# Fitting a helical minibinder to a MarR family transcriptional regulator

The site on this bacterial MarR family transcriptional regulator posed a problem of mixed chemistry. Its helices presented leucines and phenylalanines alongside several arginines, so a binder had to cover an oily surface while accommodating the positive charge around it. All structures here were computed, and every judgement of binding came from a prediction about the interface rather than from a measurement.

Target sequence: MPAAEEPAHAKQPGAPLDDRDYAALAAFRHALRRFLTFSEAAATAAGLTGQHYQALLVVRANPSTRQMTINELARQLLIKHNSAVGLVDRLVDQGLLVRKAASDDRRKVELRLTAKGLRVLDRLADRHRAELEHSGPHLRHLLQQLAQAMDHA

Starting design, a 76-residue minibinder: MNEKELEELLAELKIPLRVVAKPFMKFEREIRANPDIGDEEIEELKKELQQFYRELRQVIQFLEFEIKEAKKKKSS

Backbone model:
Amino acid sequence: MPAAEEPAHAKQPGAPLDDRDYAALAAFRHALRRFLTFSEAAATAAGLTGQHYQALLVVRANPSTRQMTINELARQLLIKHNSAVGLVDRLVDQGLLVRKAASDDRRKVELRLTAKGLRVLDRLADRHRAELEHSGPHLRHLLQQLAQAMDHA
Amino acid sequence: MNEKELEELLAELKIPLRVVAKPFMKFEREIRANPDIGDEEIEELKKELQQFYRELRQVIQFLEFEIKEAKKKKSS
């Protein structure tokens, strides 16, 4: 039998963070980084970087009421415009994206996934979903612990 | 994870941004006022917070995409 006590850790409102609170934060961040390490490895196995994968996600998820321009992609990815241009060039070279002239202004460039790009994205999304089935409940448990530690009402 | 569980995880992930950032901003002000703490230490803390924020955002973006895809499959 474990000599365990798992006393309910009741924090007074406004109390400073203690060692258990910092341990909860560290555990949560560690679990988050493991999922992101998986994500990077999955993208690499598909011949992409994690940033390439994020770009495909953003283009695919873009609502039909908004034009997915290079500027919009840069904004969504929180990167500089020149970085987004280079990223798009690489994805076009790999046959995953195409550039098209926008219907309302032919000087604007819209981005669309190719059929190959959609298949790559779907395959990566399936792998992330499978990993989330494995790691998701643990991540959620750690989040709930962290939220309790940080909620000073 | 089903669609409901994904939505609950997404909502829970959005809470830490406020909870984590608030104490850090208070701490940053106190550190800046302390002459014994150097600018290099302050800059490193800022980099760590920014990286944590980016990590959270990447996972949130994936979950938002997955929830949308799950809803599309149900409606088709």

The starting design met the target mainly through its first and third helices. Each candidate was made from the baseline, the best design up to that point, and compared with it. All substitutions were in the binder; target residues are labelled as such.

## Met1Arg and Lys73Asp

Met1, at the binder's tip, lay against target Leu132 and made a backbone hydrogen bond to target Glu133. Lys73, in helix 3, sat near the like charge of target Arg129. Edited by Met1Arg and Lys73Asp, the binder was predicted to bind less strongly, and the baseline stood.

Arg1 found no stable partner, and Asp73 only grazed target Arg129. Losing the methionine's contacts may have outweighed any relief of repulsion.

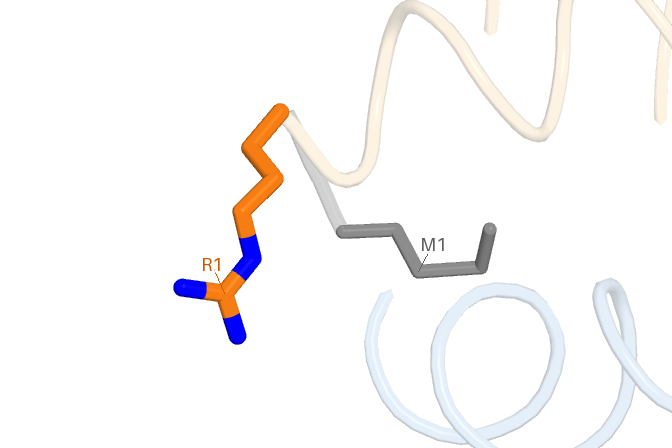
Met1Arg, with the old binder laid onto the new pose, the old side chain gray and the new one orange; target residues, blue in the close-ups, are too distant to be drawn here. Throughout, dashed lines are the polar contacts of just the one model drawn; the text follows the consensus of the predictions, so the two can differ.

## Glu55Ile, Leu56Ser and Lys72Glu

In helix 3, Glu55 formed salt bridges with target Arg29 and Arg33, Leu56 rested on target Phe28 and Leu32, and Lys72 lay near target Arg60. The predicted call on Glu55Ile, Leu56Ser and Lys72Glu was a large reduction in binding, and they were dropped.

The binder could no longer be placed reliably. Removing a charge pairing and its neighboring hydrophobic support together was a plausible cause.

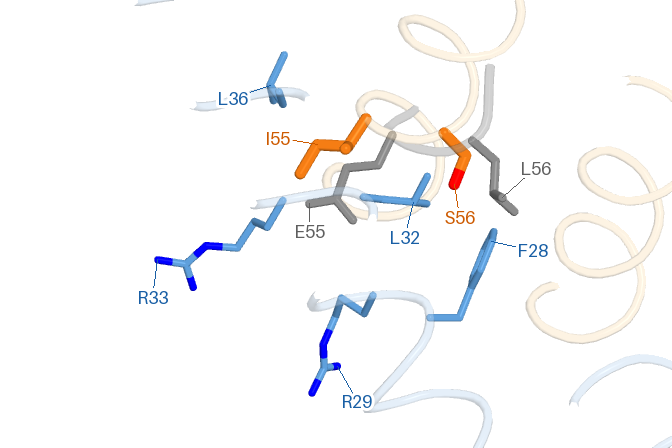
Glu55Ile and Leu56Ser, with target Phe28, Arg29, Leu32, Arg33 and Leu36.

## Ala70Glu

Ala70, late in helix 3, had no lasting contact with the target. With Ala70Glu, the design ranked far above the baseline in predicted binding and became the new baseline.

Glu70 only brushed target Arg129, too little to explain so large a gain. The carboxylate may have eased the electrostatics where binder Lys73 approached that arginine.

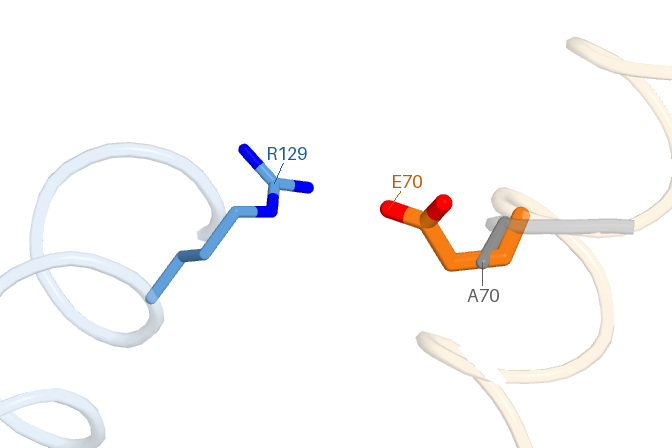
Ala70Glu, with target Arg129.

## Tyr53Phe and Leu63Lys

In helix 3, binder Tyr53 leaned on target Leu78, while Leu63 lightly touched target Leu132. For this binder, Tyr53Phe with Leu63Lys was predicted to hinder binding severely, and neither was kept.

No dependable binding geometry emerged. Placing a charge beside a target leucine seemed the likelier problem, although loss of the tyrosine hydroxyl could not be excluded.

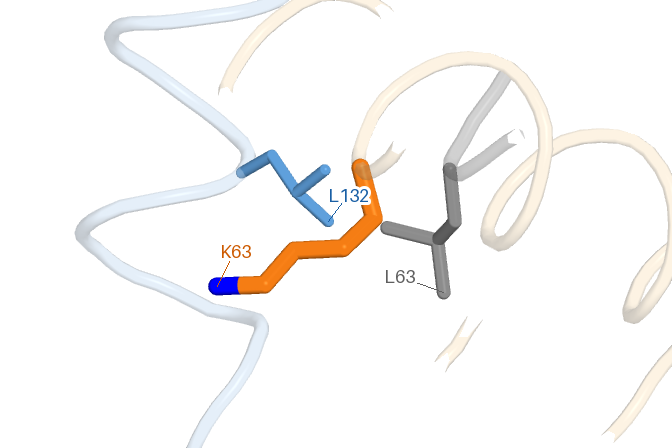
Leu63Lys, with target Leu132.

## Leu9Phe and Gln61Arg

Leu9, in helix 1, lay against target Arg140. Gln61, in helix 3, touched target Val58 and hydrogen-bonded to the backbone of target Gln76. The model suggested that Leu9Phe and Gln61Arg enhanced recognition of the target, and both entered the baseline.

Phe9 extended its reach to target Leu139 and Leu143. Arg61 kept the glutamine's contacts, adding a hydrogen bond to target Gln54 and packing against target Leu77. Both larger side chains apparently used available space, so neither could take sole credit.

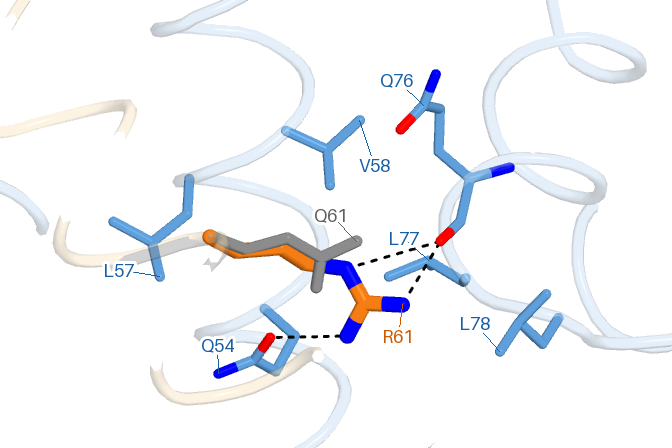
Gln61Arg, with target Gln54, Val58, Gln76 and Leu77 among its neighbors.

## Pro16Gly, Glu48Arg and Glu55Asp

Pro16, in helix 1, nestled against target Phe28, Leu143 and Leu146. In helix 3, Glu48 paired with target Arg29, and Glu55 with target Arg29 and Arg33. Given Pro16Gly, Glu48Arg and Glu55Asp, the binder was expected to bind less strongly, and the candidate was set aside.

Gly16 hardly reached target Leu143, and Arg48 brought a like charge toward target Arg29. Asp55 still touched target Leu32 and Leu36 but lost its salt bridges, probably because it was too short. Any of these could have contributed.

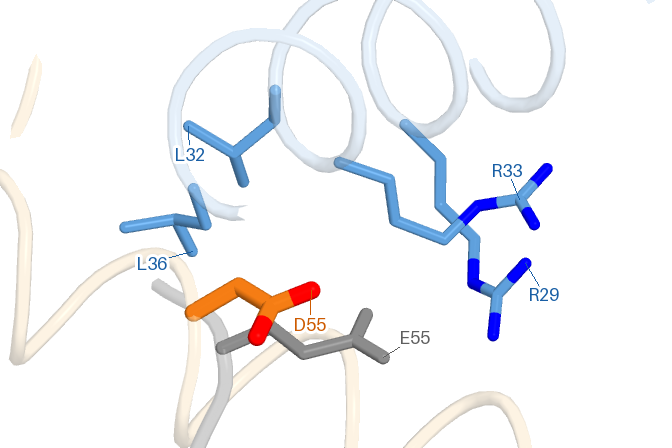
Glu55Asp, with target Arg29, Leu32, Arg33 and Leu36.

## Lys68Glu

Lys68, in helix 3, hydrogen-bonded to the backbone of target Arg60 and Asn62 and touched target Ala61. For Lys68Glu, the prediction was essentially no change in binding, and the baseline remained.

Glu68 made no persistent contact. The lysine's hydrogen bonds were perhaps worth little, or were offset by its charge lying near an arginine.

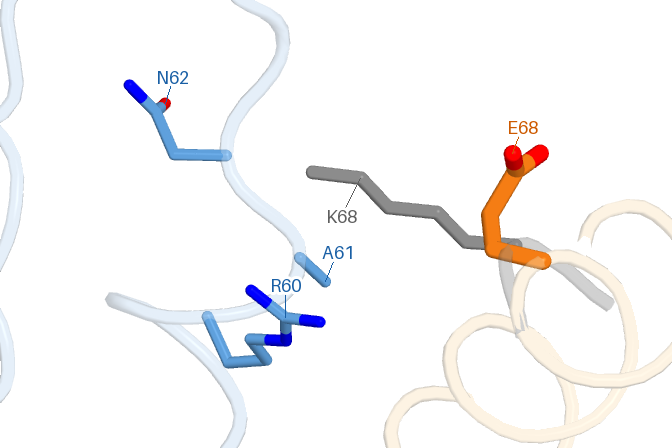
Lys68Glu, with target Arg60, Ala61 and Asn62.

## Met1Asn, Glu8Asp and Lys72His

Met1 made a backbone hydrogen bond to target Glu133, Glu8 in helix 1 paired with target Arg140, and Lys72 sat near target Arg60. With Met1Asn, Glu8Asp and Lys72His, the design likely ranked below the baseline as a binder, and it was not retained.

Asn1 lost contact, while Asp8 and His72 only skimmed their respective arginines. The shorter acid had again given up a salt bridge, though the loss of Met1 was an equally reasonable explanation.

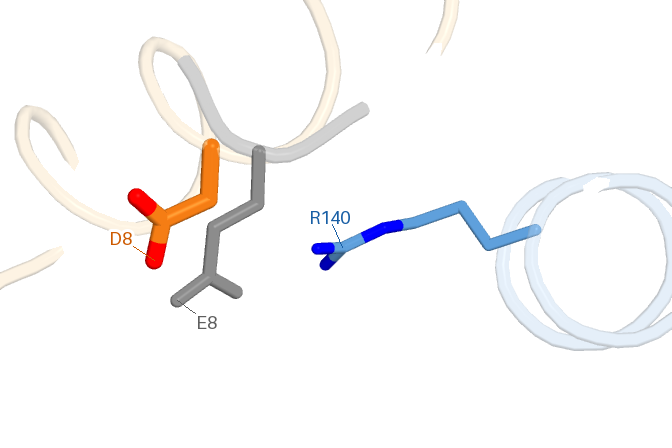
Glu8Asp, with target Arg140.

## Val19Lys, Phe62Ile and Phe65His

Val19, in helix 1, touched target Met150. In helix 3, Phe62 lay among target Leu57, Ala125, His128, Arg129 and Leu132, and Phe65 covered target Leu57, Arg60, Leu121 and Ala125. Together, Val19Lys, Phe62Ile and Phe65His were computed to be about binding-neutral, so the baseline held.

Ile62 shifted to target Phe35, Tyr53 and His128, and His65 retained target Leu57 and Leu121. Lys19 only grazed target Met150 and Asp151. Either the changes were all tolerated, or gains and losses cancelled.

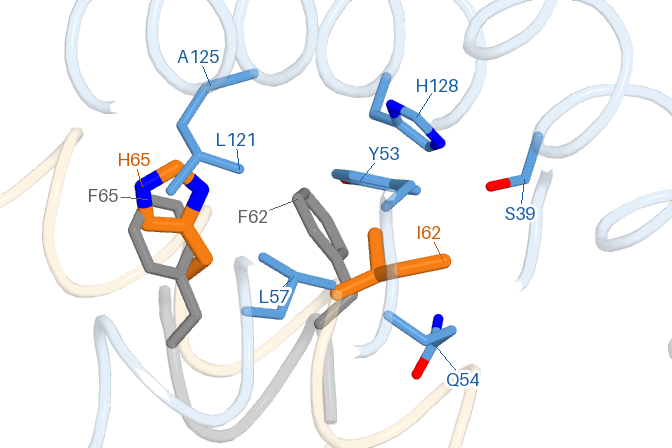
Phe62Ile and Phe65His, with target Tyr53, Leu57, Leu121, Ala125 and His128.

## Glu5Met, Pro16Leu and Arg61His

Glu5, in helix 1, scarcely reached target Arg140. Pro16 sat on target Phe28, Leu143 and Leu146, and Arg61 engaged target Gln54, Val58, Gln76 and Leu77. The model suggested that Glu5Met, Pro16Leu and Arg61His left recognition about the same, and none was carried forward.

Met5 stayed peripheral, and Leu16 added target Met150. His61 preserved the hydrogen bonds but lost target Leu77, suggesting that hydrogen bonding mattered more there than positive charge.

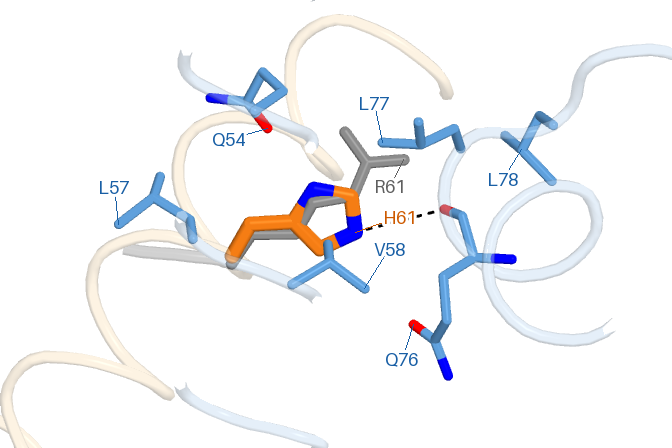
Arg61His, with target Gln54, Val58, Gln76 and Leu77.

## Val19Thr, Arg54Lys and Phe62Ile

Val19 touched target Met150, Arg54 in helix 3 brushed target Leu78, and Phe62 occupied the patch around target His128. With Val19Thr, Arg54Lys and Phe62Ile, the binder was predicted to bind about as strongly, leaving the baseline unchanged.

Thr19 lost contact, Lys54 remained marginal, and Ile62 again met target Phe35, Tyr53 and His128. The contact with target Met150 from position 19 appeared dispensable.

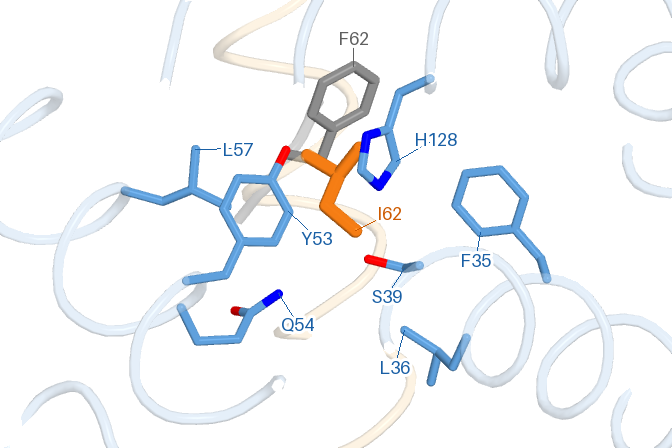
Phe62Ile, with target Phe35, Tyr53, Leu57 and His128.

## Tyr53Arg, Glu55Pro and Gln58Ile

Binder Tyr53 rested on target Leu78, Glu55 bridged target Arg29 and Arg33, and nearby Gln58 lay against target Leu36 and Gln54. The computed verdict on Tyr53Arg, Glu55Pro and Gln58Ile was sharply reduced binding, and they were discarded.

Arg53 had no stable partner, Ile58 made only glancing contacts, and Pro55 kept hydrophobic contact without the salt bridges. Proline lacks a backbone NH, so it may also have strained the middle of helix 3.

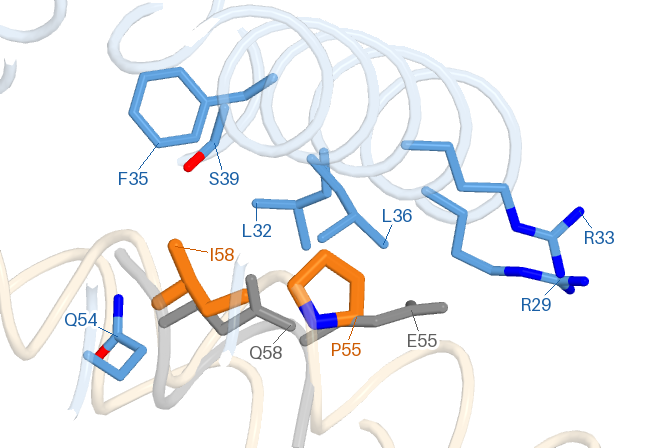
Glu55Pro and Gln58Ile, with target Arg29, Leu32, Arg33, Leu36 and Gln54.

## Pro16Arg and Glu69Gln

Pro16 contacted target Phe28, Leu143 and Leu146, while Glu69, in helix 3, formed a salt bridge with target Arg60. Carrying Pro16Arg and Glu69Gln, the design was predicted to rank below the baseline, which stayed in place.

Arg16 moved toward target Ala147 and Met150, keeping target Leu143, and Gln69 hydrogen-bonded to target Asp122 instead of pairing with the arginine. A charge on a nonpolar patch and a lost salt bridge were both plausible costs.

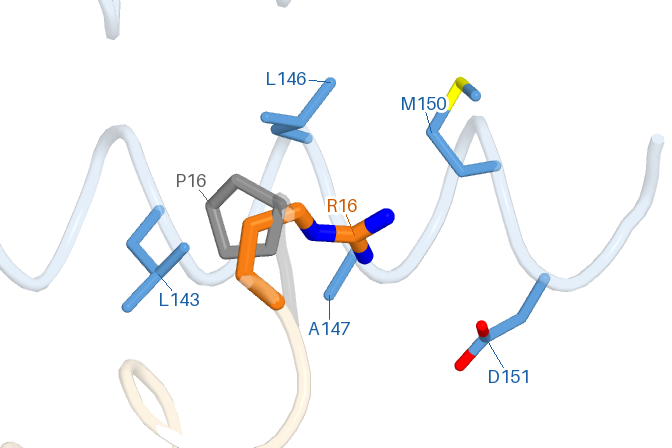
Pro16Arg, with the old binder laid onto the new pose, beside target Leu143, Leu146, Ala147 and Met150.

## Pro16Met, Phe62Ile and Phe65His

Pro16 lay on target Phe28, Leu143 and Leu146, Phe62 around target His128, and Phe65 across target Leu57, Arg60, Leu121 and Ala125. For this binder, Pro16Met, Phe62Ile and Phe65His were predicted to help binding, and all joined the baseline.

Met16 stretched across target Leu143, Leu146 and Met150, while Ile62 and His65 repeated their earlier contacts. That pair had been neutral alongside Val19Lys, which hinted that the flexible, nonpolar methionine contributed. It was not isolated, however, and Lys19 could have masked a benefit from the pair.

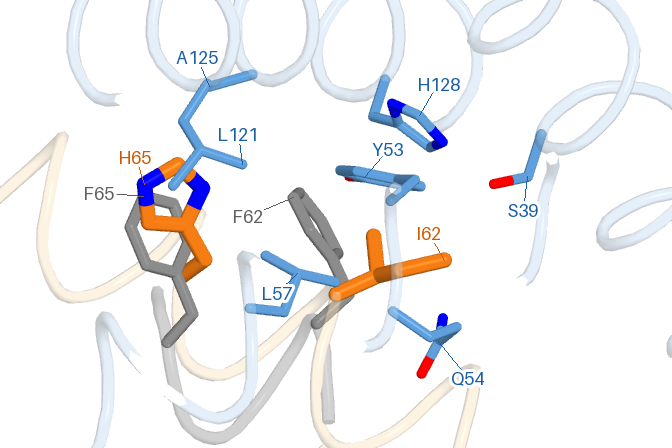
Phe62Ile and Phe65His, with target Tyr53, Leu57, Leu121, Ala125 and His128.

## Val59Met and His65Phe

Val59, midway along helix 3, fitted against target Leu32, Phe35 and Leu36, and His65 touched target Leu57 and Leu121. The model suggested that Val59Met with His65Phe had little effect on recognition, and the baseline was kept.

Met59 exchanged target Leu36 for target Leu139, and Phe65 regained target Arg60 and Ala125. The extra coverage brought no predicted net gain.

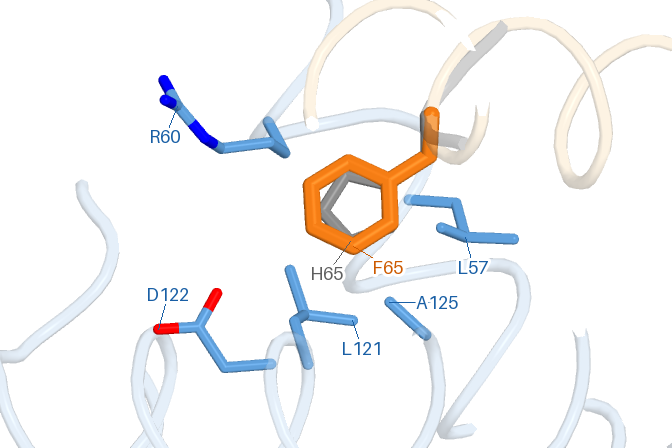
His65Phe, with target Leu57, Arg60, Leu121 and Ala125.

## Val59Met

The baseline's Val59 again sat against target Leu32, Phe35 and Leu36. Edited by Val59Met alone, the binder was predicted to bind far less strongly, and the substitution was rejected.

The binder adopted a different pose, with Met59 on target Ala125 and His128. Because the preceding candidate differed only in having Phe65, the larger ring may have held the helix in place around a methionine that otherwise fitted poorly.

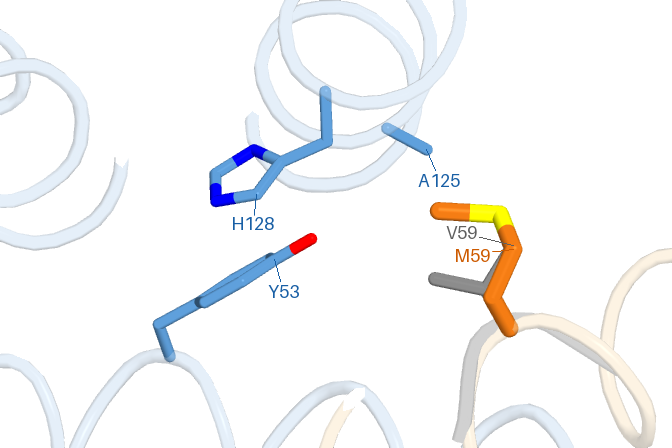
Val59Met, with the old binder laid onto the new pose, beside target Tyr53, Ala125 and His128.

## The resulting design

The best design carried Leu9Phe, Pro16Met, Gln61Arg, Phe62Ile, Phe65His and Ala70Glu. Its predicted binding was far better than that of the start, and its interface was modelled with confidence.

Final sequence: MNEKELEEFLAELKIMLRVVAKPFMKFEREIRANPDIGDEEIEELKKELQQFYRELRQVIRILEHEIKEEKKKKSS

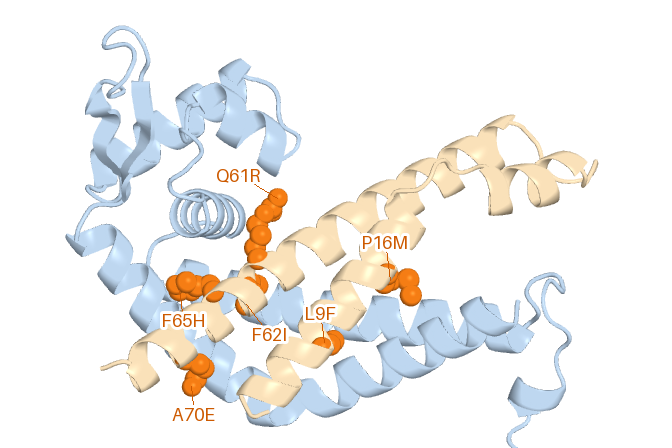
The whole final complex, with the target pale blue, the binder pale orange and the side chains that differ from the start as orange spheres.

## What the target wanted

The predictions favored a nonpolar center on both binder helices. Phe9, Leu13 and Met16 covered the surface around target Leu143, and Phe52, Leu56 and Val59 covered that around target Leu32. Position 16 fared best with methionine and tolerated leucine, whereas candidates with glycine or arginine declined. Position 59 was safest as a compact valine, especially alongside His65. Position 62 accepted phenylalanine or isoleucine, position 65 phenylalanine or histidine, and position 61 suited a long hydrogen-bonding side chain reaching target Gln54 and Gln76.

Around that center, the predictions favored glutamates facing the target's arginines: Glu8 and Glu12 at target Arg140, Glu48 and Glu55 at target Arg29 and Arg33, and Glu66 and Glu70 at target Arg129. Ala70Glu was the only gain traced to a single substitution, and added acids at positions 68, 72 and 73 appeared in no improved candidate.

The changes to avoid, mostly inferred from combined substitutions, were shortening paired glutamates to aspartate, replacing Met1, binder Tyr53 or Glu55, making positions 56 or 63 polar, and putting proline within helix 3.